Editing a minibinder against a DUF3617 family protein

The starting design is a 94-residue minibinder that lays its beta sheet against strands of its target, a DUF3617 family protein from Alphaproteobacteria. All structures here are computed models, and the binding effects are predicted from them, not measured.

Target: MRRVLKLVAMVSAGAAVGLPAAAQAPELAMLGTLDKGAWTARIRPDGPTVRLCVRSGQEFIQMRHRQLNCDRFVVDDRAGEVTVQYTCRGHGYGRTSIRREGNRLVQIRSQGTEDGKPFSIDAEARYAGSC

Starting design: MEELKELAELVYRLILLGIKKAGGKILEAELHYKGNLAFLFFEFIYKGEKWYIFSLVVKDDIDDDEYNEYTIDIHVVTEDNVYPYEYIVEIKKQ

Folding the sequences together gives this model.
């Protein structure tokens, strides 16, 4: 459903309370510590195994919406865990948390919508060699 | 951008009030900004089930001296269904 609502607003120069500019570089430092190569993600409780080729570690962010260039906001960027929210306009939204248990082991939670269908992923991913 | 932030904050408050008025129990409610986008996320319990709302407020790239155009996407999400809504808002420049 599409609706148009016209609002008349006065544009005022507000004093900007300076929120620090978030570093929007795609480099999430923790993800860069993960070993590069083939990883397998086992989706709980008894779901399928998914294979990913990991180059930067950021491949885990969009376990759905793979191969789509989506807009991302880094919600939390800690040494042990990152959370990223993303939107793929026309294809849905996702919110992914990745917790590092080692350079070869991560826990992934991702939920959102993909092409009109909800998804919820809880996965353990392990390094599995070369792509 | 003051207009994006004002509109996104309004959308945030309206969604939050709508959830509470319906009897939903808020677990998470978030508003984040990046460039011309505002990302909204809500997680709540309603009638014993977990629900999500994902919303996006986008300042669209319109070269018009009289108006800024914004698109508001709202997806209300249950375990089995997605209920999408889209609104286009034009804010007149003074």
């Amino acid at each position: 459903m599409r609706r148009v609502l016209k609002l008349v607003a006065m544009v005022s120069a507000g004093a900007a309370v300076g929120l620090p500019a978030a570093a929007q570089a795609p480099e999430l430092a923790m993800l860069g510590t993960l070993d590069k190569g083939a990883w397998t993600a086992r989706i709980r409780p008894d779901g399928p195994t998914v294979r990913l080729c990991v180059r930067s570690g950021q491949e885990f962010i969009q376990m759905r919406h793979r191969q789509l260039n989506c807009d991302r906001f880094v919600v939390d960027d800690r040494a042990g865990e990152v959370t990223v929210q993303y939107t793929c306009r026309g294809h849905g939204y996702g919110r992914t948390s990745i917790r590092r248990e080692g350079n070869r082991l991560v826990q992934i939670r991702s939920q959102g919508t993909e092409d009109g269908k909800p998804f919820s992923i809880d996965a353990e991913a392990r390094y599995a060699g070369s792509c | 951008m003051e207009e994006l932030k004002e509109l996104a904050e309004l959308v945030y408050r309206l969604i939050l009030l709508g959830i509470k008025k319906a009897g939903g129990k808020i677990l998470e409610a978030e508003l984040h900004y990046k460039g011309n986008l505002a990302f909204l996320f809500f997680e709540f319990i309603y009638k014993g089930e977990k629900w999500y709302i994902f919303s996006l407020v986008v300042k669209d790239d319109i070269d018009d001296d009289e108006y800024n155009e914004y698109t508001i996407d709202i997806h209300v999400v249950t375990e089995d269904n997605v209920y999408p809504y889209e609104y286009i808002v034009e804010i007149k420049k003074q």

The binder's His32, Lys34 and Phe39 gather around target Phe73, while its Phe54, Leu56 and His75 meet target Tyr93. Binder Glu30 and Asp60 form salt bridges with target Arg95 and Arg89, respectively. Every edit is made to the binder, on the running best, which is initially this design.

Round 1. Phe54 rests on target Tyr93, Gln111 and Gly112, and Asp60 pairs with target Arg89. Should I expect p.Phe54Leu with p.Asp60Glu to leave binding intact, or change it?

Result: Expect a change for the worse. No reliable pose emerges, and the edits are dropped. Leucine may cover too little of the patch, though neither edit is tested alone.

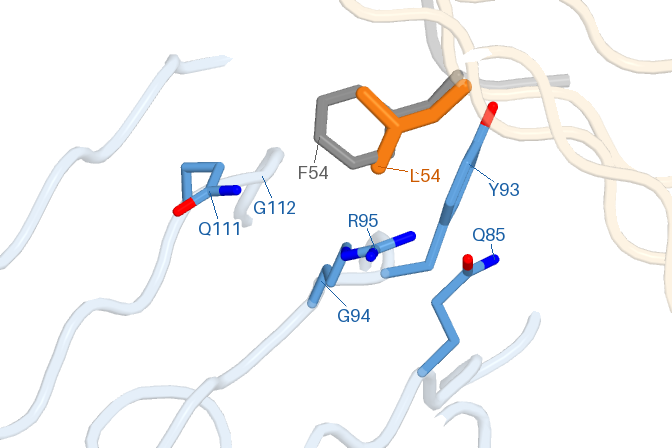
Edit p.Phe54Leu near target Tyr93, Gln111 and Gly112, with the old side chain gray, the new one orange and target residues blue. In every panel, a dashed line is a polar contact in that particular model; the text follows the consensus of the predictions, so the two can differ.

Round 2. Tyr33 grazes target Phe73, while Lys34 lies against that ring and hydrogen-bonds to the backbone of target Arg72. Would one anticipate weaker predicted binding with p.Tyr33Leu and p.Lys34Tyr?

Result: Yes, binding is predicted to weaken, with no dependable pose. Tyrosine may be too rigid to reproduce lysine's hydrogen bond.

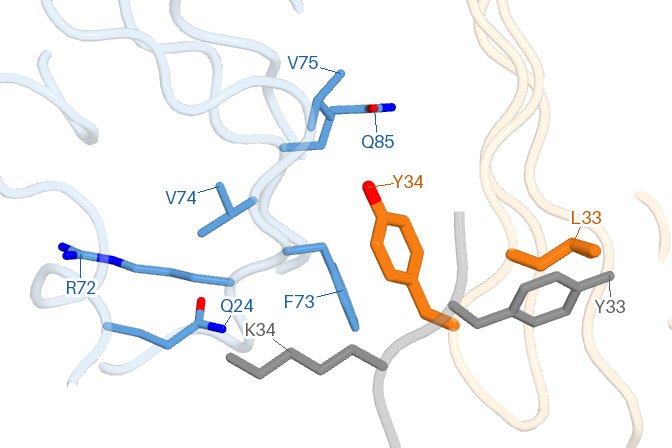
Edits p.Tyr33Leu and p.Lys34Tyr near target Arg72 and Phe73.

Round 3. Lys34 engages target Arg72 and Phe73, whereas Ile88 has no consistent partner. What's the verdict on p.Lys34Tyr with p.Ile88Trp?

Result: Unfavourable, with weaker predicted binding and uncertain placement. The recurring loss of lysine is a suspect, but bulky tryptophan could contribute.

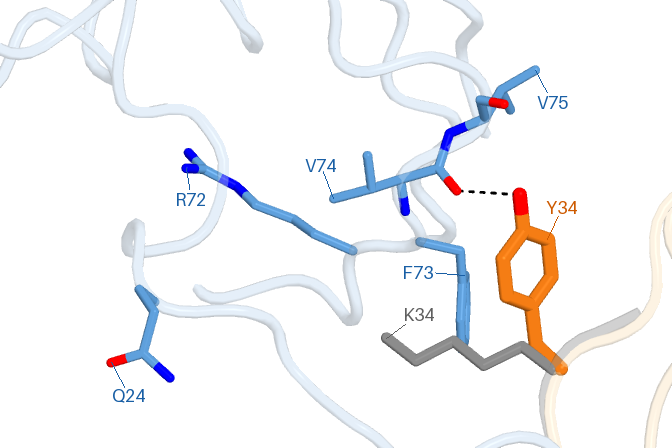
Edit p.Lys34Tyr beside target Arg72, Phe73 and Val74.

Round 4. Val82 nestles among target Thr113, Gly116, Lys117 and Pro118, and Glu86 makes no lasting contact. Does p.Val82His with p.Glu86Gly damage binding?

Result: It does; predicted binding suffers, and the pose is unresolved. Histidine may crowd valine's niche, and glycine may loosen the binder's fifth strand.

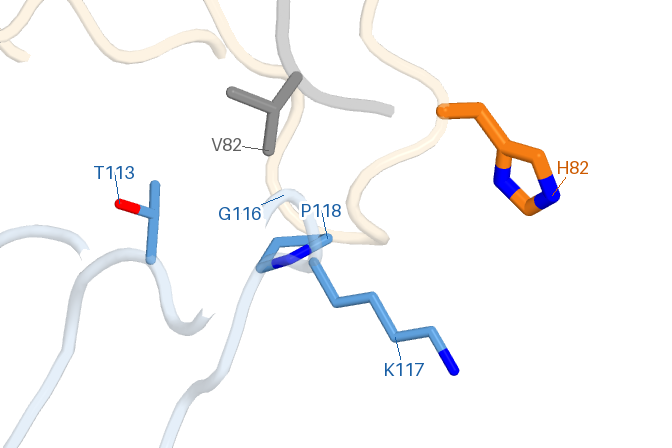
Edit p.Val82His, overlaid on the earlier pose, with target Thr113, Gly116, Lys117 and Pro118.

Round 5. Tyr33 brushes target Phe73, and Phe41 leans on target Arg95. How do p.Tyr33Asn and p.Phe41Leu alter recognition of the target?

Result: Modelled recognition worsens, leaving no trustworthy pose. Aromatic rings pair well with arginine and asparagine is a poor strand former, so either edit could be responsible.

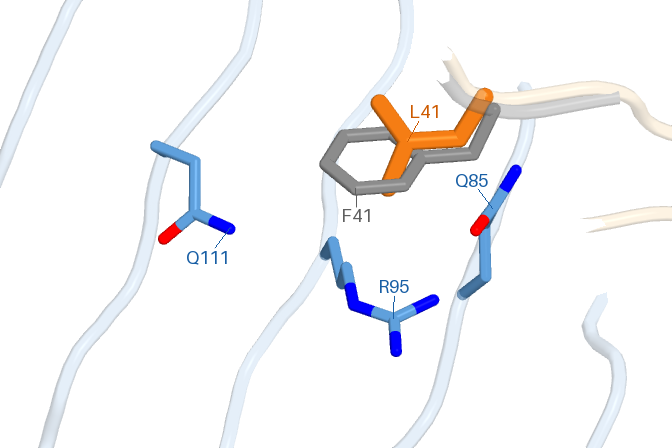
Edit p.Phe41Leu, overlaid on the earlier pose, with target Gln85, Arg95 and Gln111.

Round 6. Tyr33 skims target Phe73, and Lys34 contacts target Arg72 and Phe73. Should I expect p.Tyr33Trp with p.Lys34Asp to preserve binding, or change it?

Result: Expect it to weaken. The new contacts are uncertain, but aspartate is short and its side chain cannot donate lysine's hydrogen bond, which may matter.

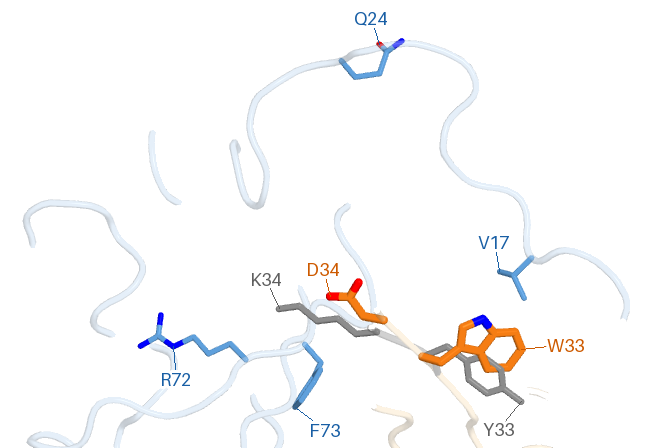
Edits p.Tyr33Trp and p.Lys34Asp near target Gln24, Arg72 and Phe73.

Round 7. Phe39 sits against target Asp71, Phe73, Tyr86 and Thr87, while Val89 lacks a regular contact. Would one anticipate weaker modelled binding with p.Phe39Trp and p.Val89Ile?

Result: Yes, modelled binding is weaker, and the binder cannot be placed reliably. Tryptophan may be too large for phenylalanine's space.

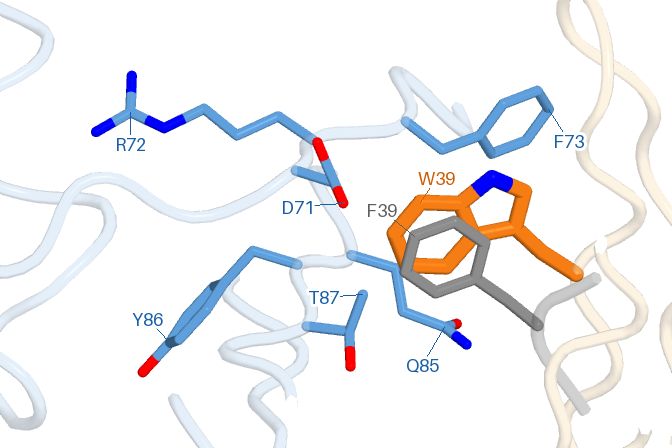
Edit p.Phe39Trp among target Asp71, Phe73, Tyr86 and Thr87.

Round 8. Lys34 reaches target Arg72 and Phe73, and Tyr87 has no stable hold on the target. What's the verdict on p.Lys34Tyr with p.Tyr87Asp?

Result: Unfavourable, with weaker computed binding and no clear pose. Tyrosine at 34 fares poorly with different companion edits, which suggests, without proving, that it is at fault.

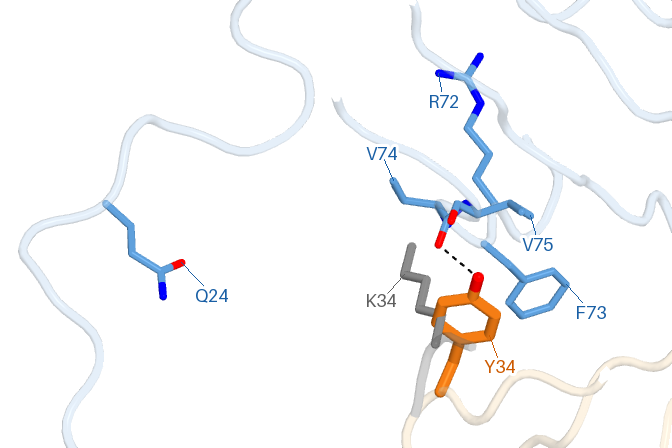
Edit p.Lys34Tyr with target Arg72, Phe73 and Val75.

Round 9. Phe39 covers the patch around target Phe73 and Thr87, and Asp73 lightly touches target Arg89 and Tyr93. Does p.Phe39His with p.Asp73Met damage binding?

Result: It does; modelled binding suffers, and placement is doubtful. Histidine is smaller and more polar, so, taken with round 7, the site may prefer phenylalanine's size and nonpolar face.

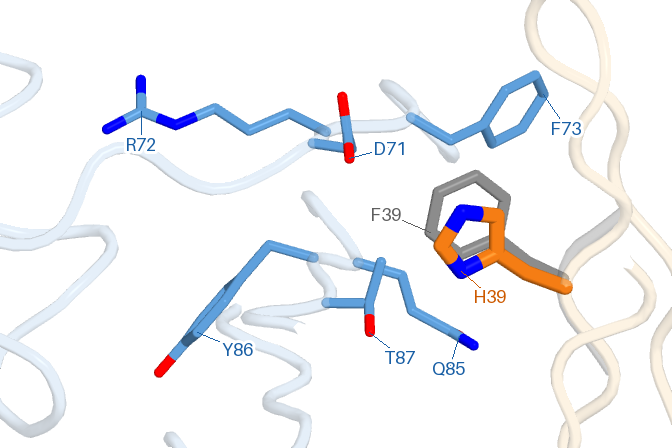
Edit p.Phe39His, overlaid on the earlier pose, with target Asp71, Phe73 and Thr87.

Round 10. Neither Glu86 nor Lys92 touches the target consistently. How do p.Glu86Arg and p.Lys92Thr alter recognition?

Result: Predicted recognition worsens, without a credible pose. The contacts do not explain this, although repulsion between the new arginine and target Arg2 is conceivable.

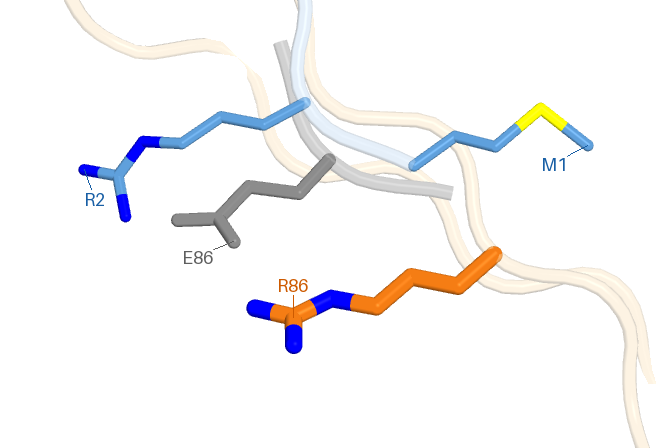
Edit p.Glu86Arg, overlaid on the earlier pose, with target Met1 and Arg2.

Round 11. Phe54 meets target Tyr93, Gln111 and Gly112, and Val82 fits against target Thr113 and Gly116 to Pro118. Should I expect p.Phe54Tyr with p.Val82Ser to leave binding intact?

Result: No, expect a change for the worse, with no settled pose. Both edits put hydroxyls where nonpolar groups were packed, and burying them may be costly.

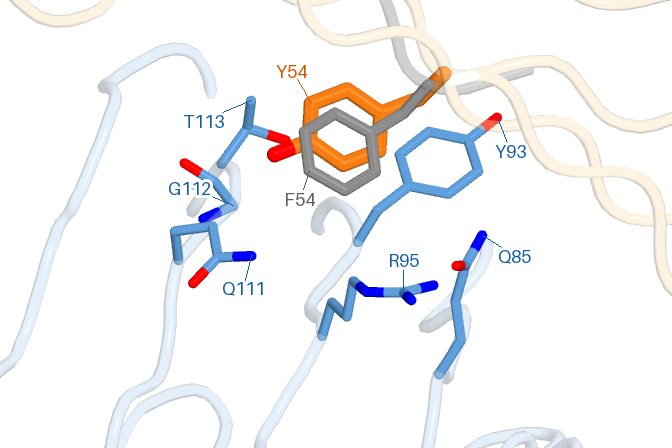
Edit p.Phe54Tyr, overlaid on the earlier pose, with target Tyr93, Gln111 and Gly112.

Round 12. Lys34 bonds to target Arg72 and lies along target Phe73, while Gln94 has no persistent contact. Would one anticipate weaker computed binding with p.Lys34Asn and p.Gln94Phe?

Result: Yes, binding is expected to be weaker, and the pose is unreliable. Asparagine can donate a hydrogen bond but may lack lysine's reach. The starting design remains the running best.

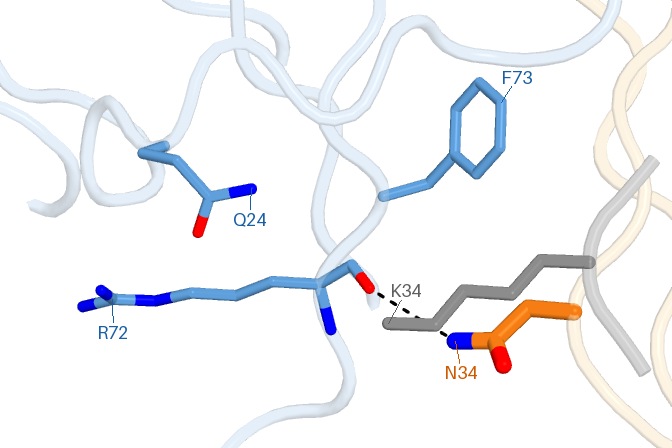
Edit p.Lys34Asn near target Gln24, Arg72 and Phe73.

Round 13. Asn81 grazes target Pro118, and Glu86 has no regular partner. What's the verdict on p.Asn81Lys with p.Glu86Asp?

Result: Favourable: predicted binding improves greatly, and both edits are kept. Lys81 still only grazes Pro118, and Asp86 brushes target Met1, Arg2 and Arg3. Elsewhere, binder Leu40 gains a backbone hydrogen bond with target Gln85, and binder Asp73 and His75 gain hydrogen bonds to target Tyr93 and Thr113, respectively. Binder Lys34 loses its packing against target Phe73. A short acidic side chain may suit the target's basic N-terminus and help the sheet settle, but neither edit can be credited alone.

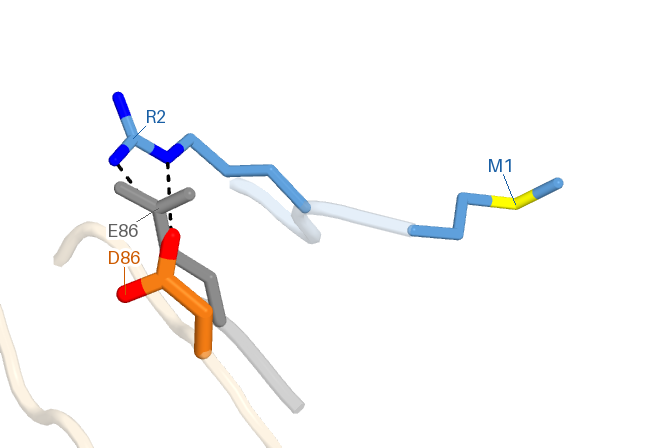
Edit p.Glu86Asp beside target Met1 and Arg2.

Round 14. Glu3, in the binder's first helix, makes no lasting target contact, and Tyr33 skims target Phe73. Does p.Glu3Gln with p.Tyr33Ile damage binding?

Result: It doesn't; predicted binding improves, and both edits carry forward. Gln3 and Ile33 add no contacts, but binder Lys34 regains its packing against target Phe73. Isoleucine favours strands and may steady its neighbour. Earlier replacements at 33 came with edits to interface residues, which may have obscured this position's tolerance.

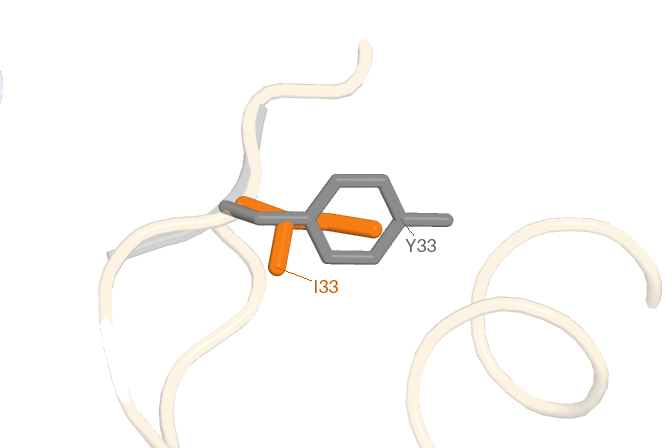
Edit p.Tyr33Ile, with no target residue near enough to be drawn.

Round 15. Tyr52 rests on target Gln111, and Asp60 now only brushes target Arg89. How do p.Tyr52Gln and p.Asp60Glu alter recognition?

Result: Modelled recognition improves, and both edits join the running best. Gln52 keeps the Gln111 contact, while Glu60 forms a salt bridge with Arg89, plausibly through its longer reach. This points to p.Phe54Leu as the likelier problem in round 1, although the surrounding design differs.

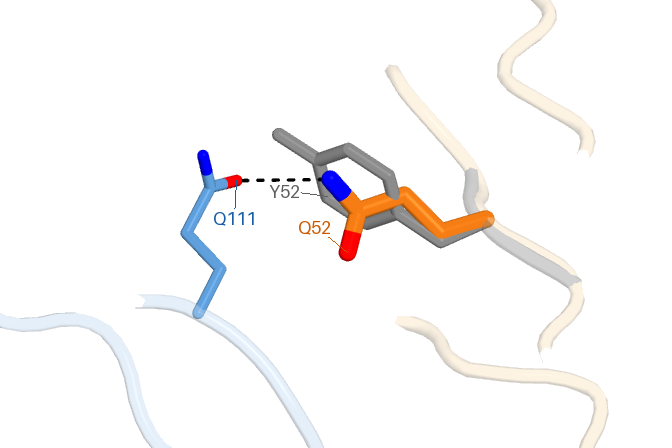
Edit p.Tyr52Gln beside target Gln111, with the old binder overlaid on the new pose.

Round 16. Asp73 makes backbone and side-chain hydrogen bonds with target Tyr93, and Lys81 grazes target Pro118. Should I expect p.Asp73Tyr with p.Lys81Val to leave binding intact, or change it?

Result: Expect a change for the worse, so neither edit is kept. Val81 still grazes Pro118, but Tyr73 trades the Tyr93 bonds for packing and hydrogen bonding with target Arg89. The pose shifts, binder Leu56 loses its packing and backbone bond with target Tyr93, and binder His75 loses its bond to target Thr113. The bulky ring may push the sheet out of position.

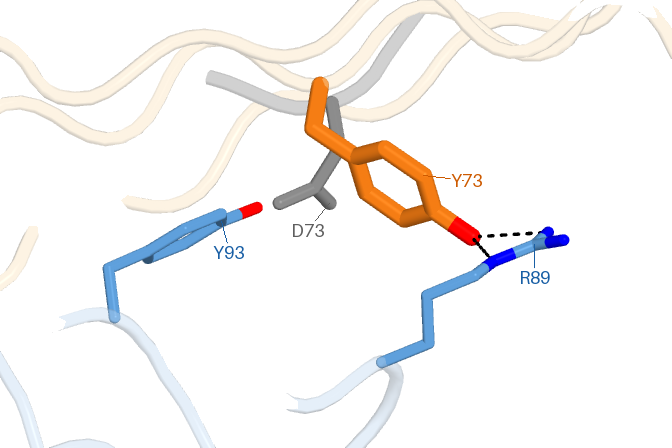
Edit p.Asp73Tyr with target Arg89 and Tyr93.

The best design overall comes from round 15 and carries p.Glu3Gln, p.Tyr33Ile, p.Tyr52Gln, p.Asp60Glu, p.Asn81Lys and p.Glu86Asp. It is predicted to bind far better than the start, with a confidently modelled interface.

Final design: MEQLKELAELVYRLILLGIKKAGGKILEAELHIKGNLAFLFFEFIYKGEKWQIFSLVVKEDIDDDEYNEYTIDIHVVTEDKVYPYDYIVEIKKQ

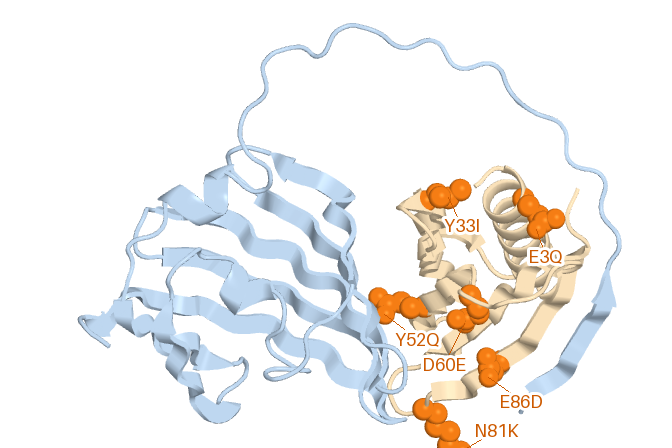
The final complex, with the target pale blue, the binder pale orange and side chains that differ from the start as orange spheres.

Against this target, the predictions favour a largely nonpolar sheet face: binder Phe39 on target Phe73, Phe41 on target Arg95, Phe54 and Leu56 on target Tyr93, and compact Val82 near target Pro118. Around it they favour a long hydrogen-bond donor, Lys34, for the backbone of target Arg72; glutamates at 30 and 60 for target Arg95 and Arg89; and polar Asp73 and His75 for target Tyr93 and Thr113. Position 52 needs no ring.

In the final model, the binder's fifth strand also pairs with the target's N-terminal stretch through the backbones of Asp86, Ile88 and Glu90, and those acids form salt bridges with target Arg2 and Lys6, respectively.

The predictions argue against replacing Lys34, Val82 or the interface phenylalanines, against bulk at 73, and against glycine or arginine at 86. Because the edits all come in pairs, each single-position preference remains an inference.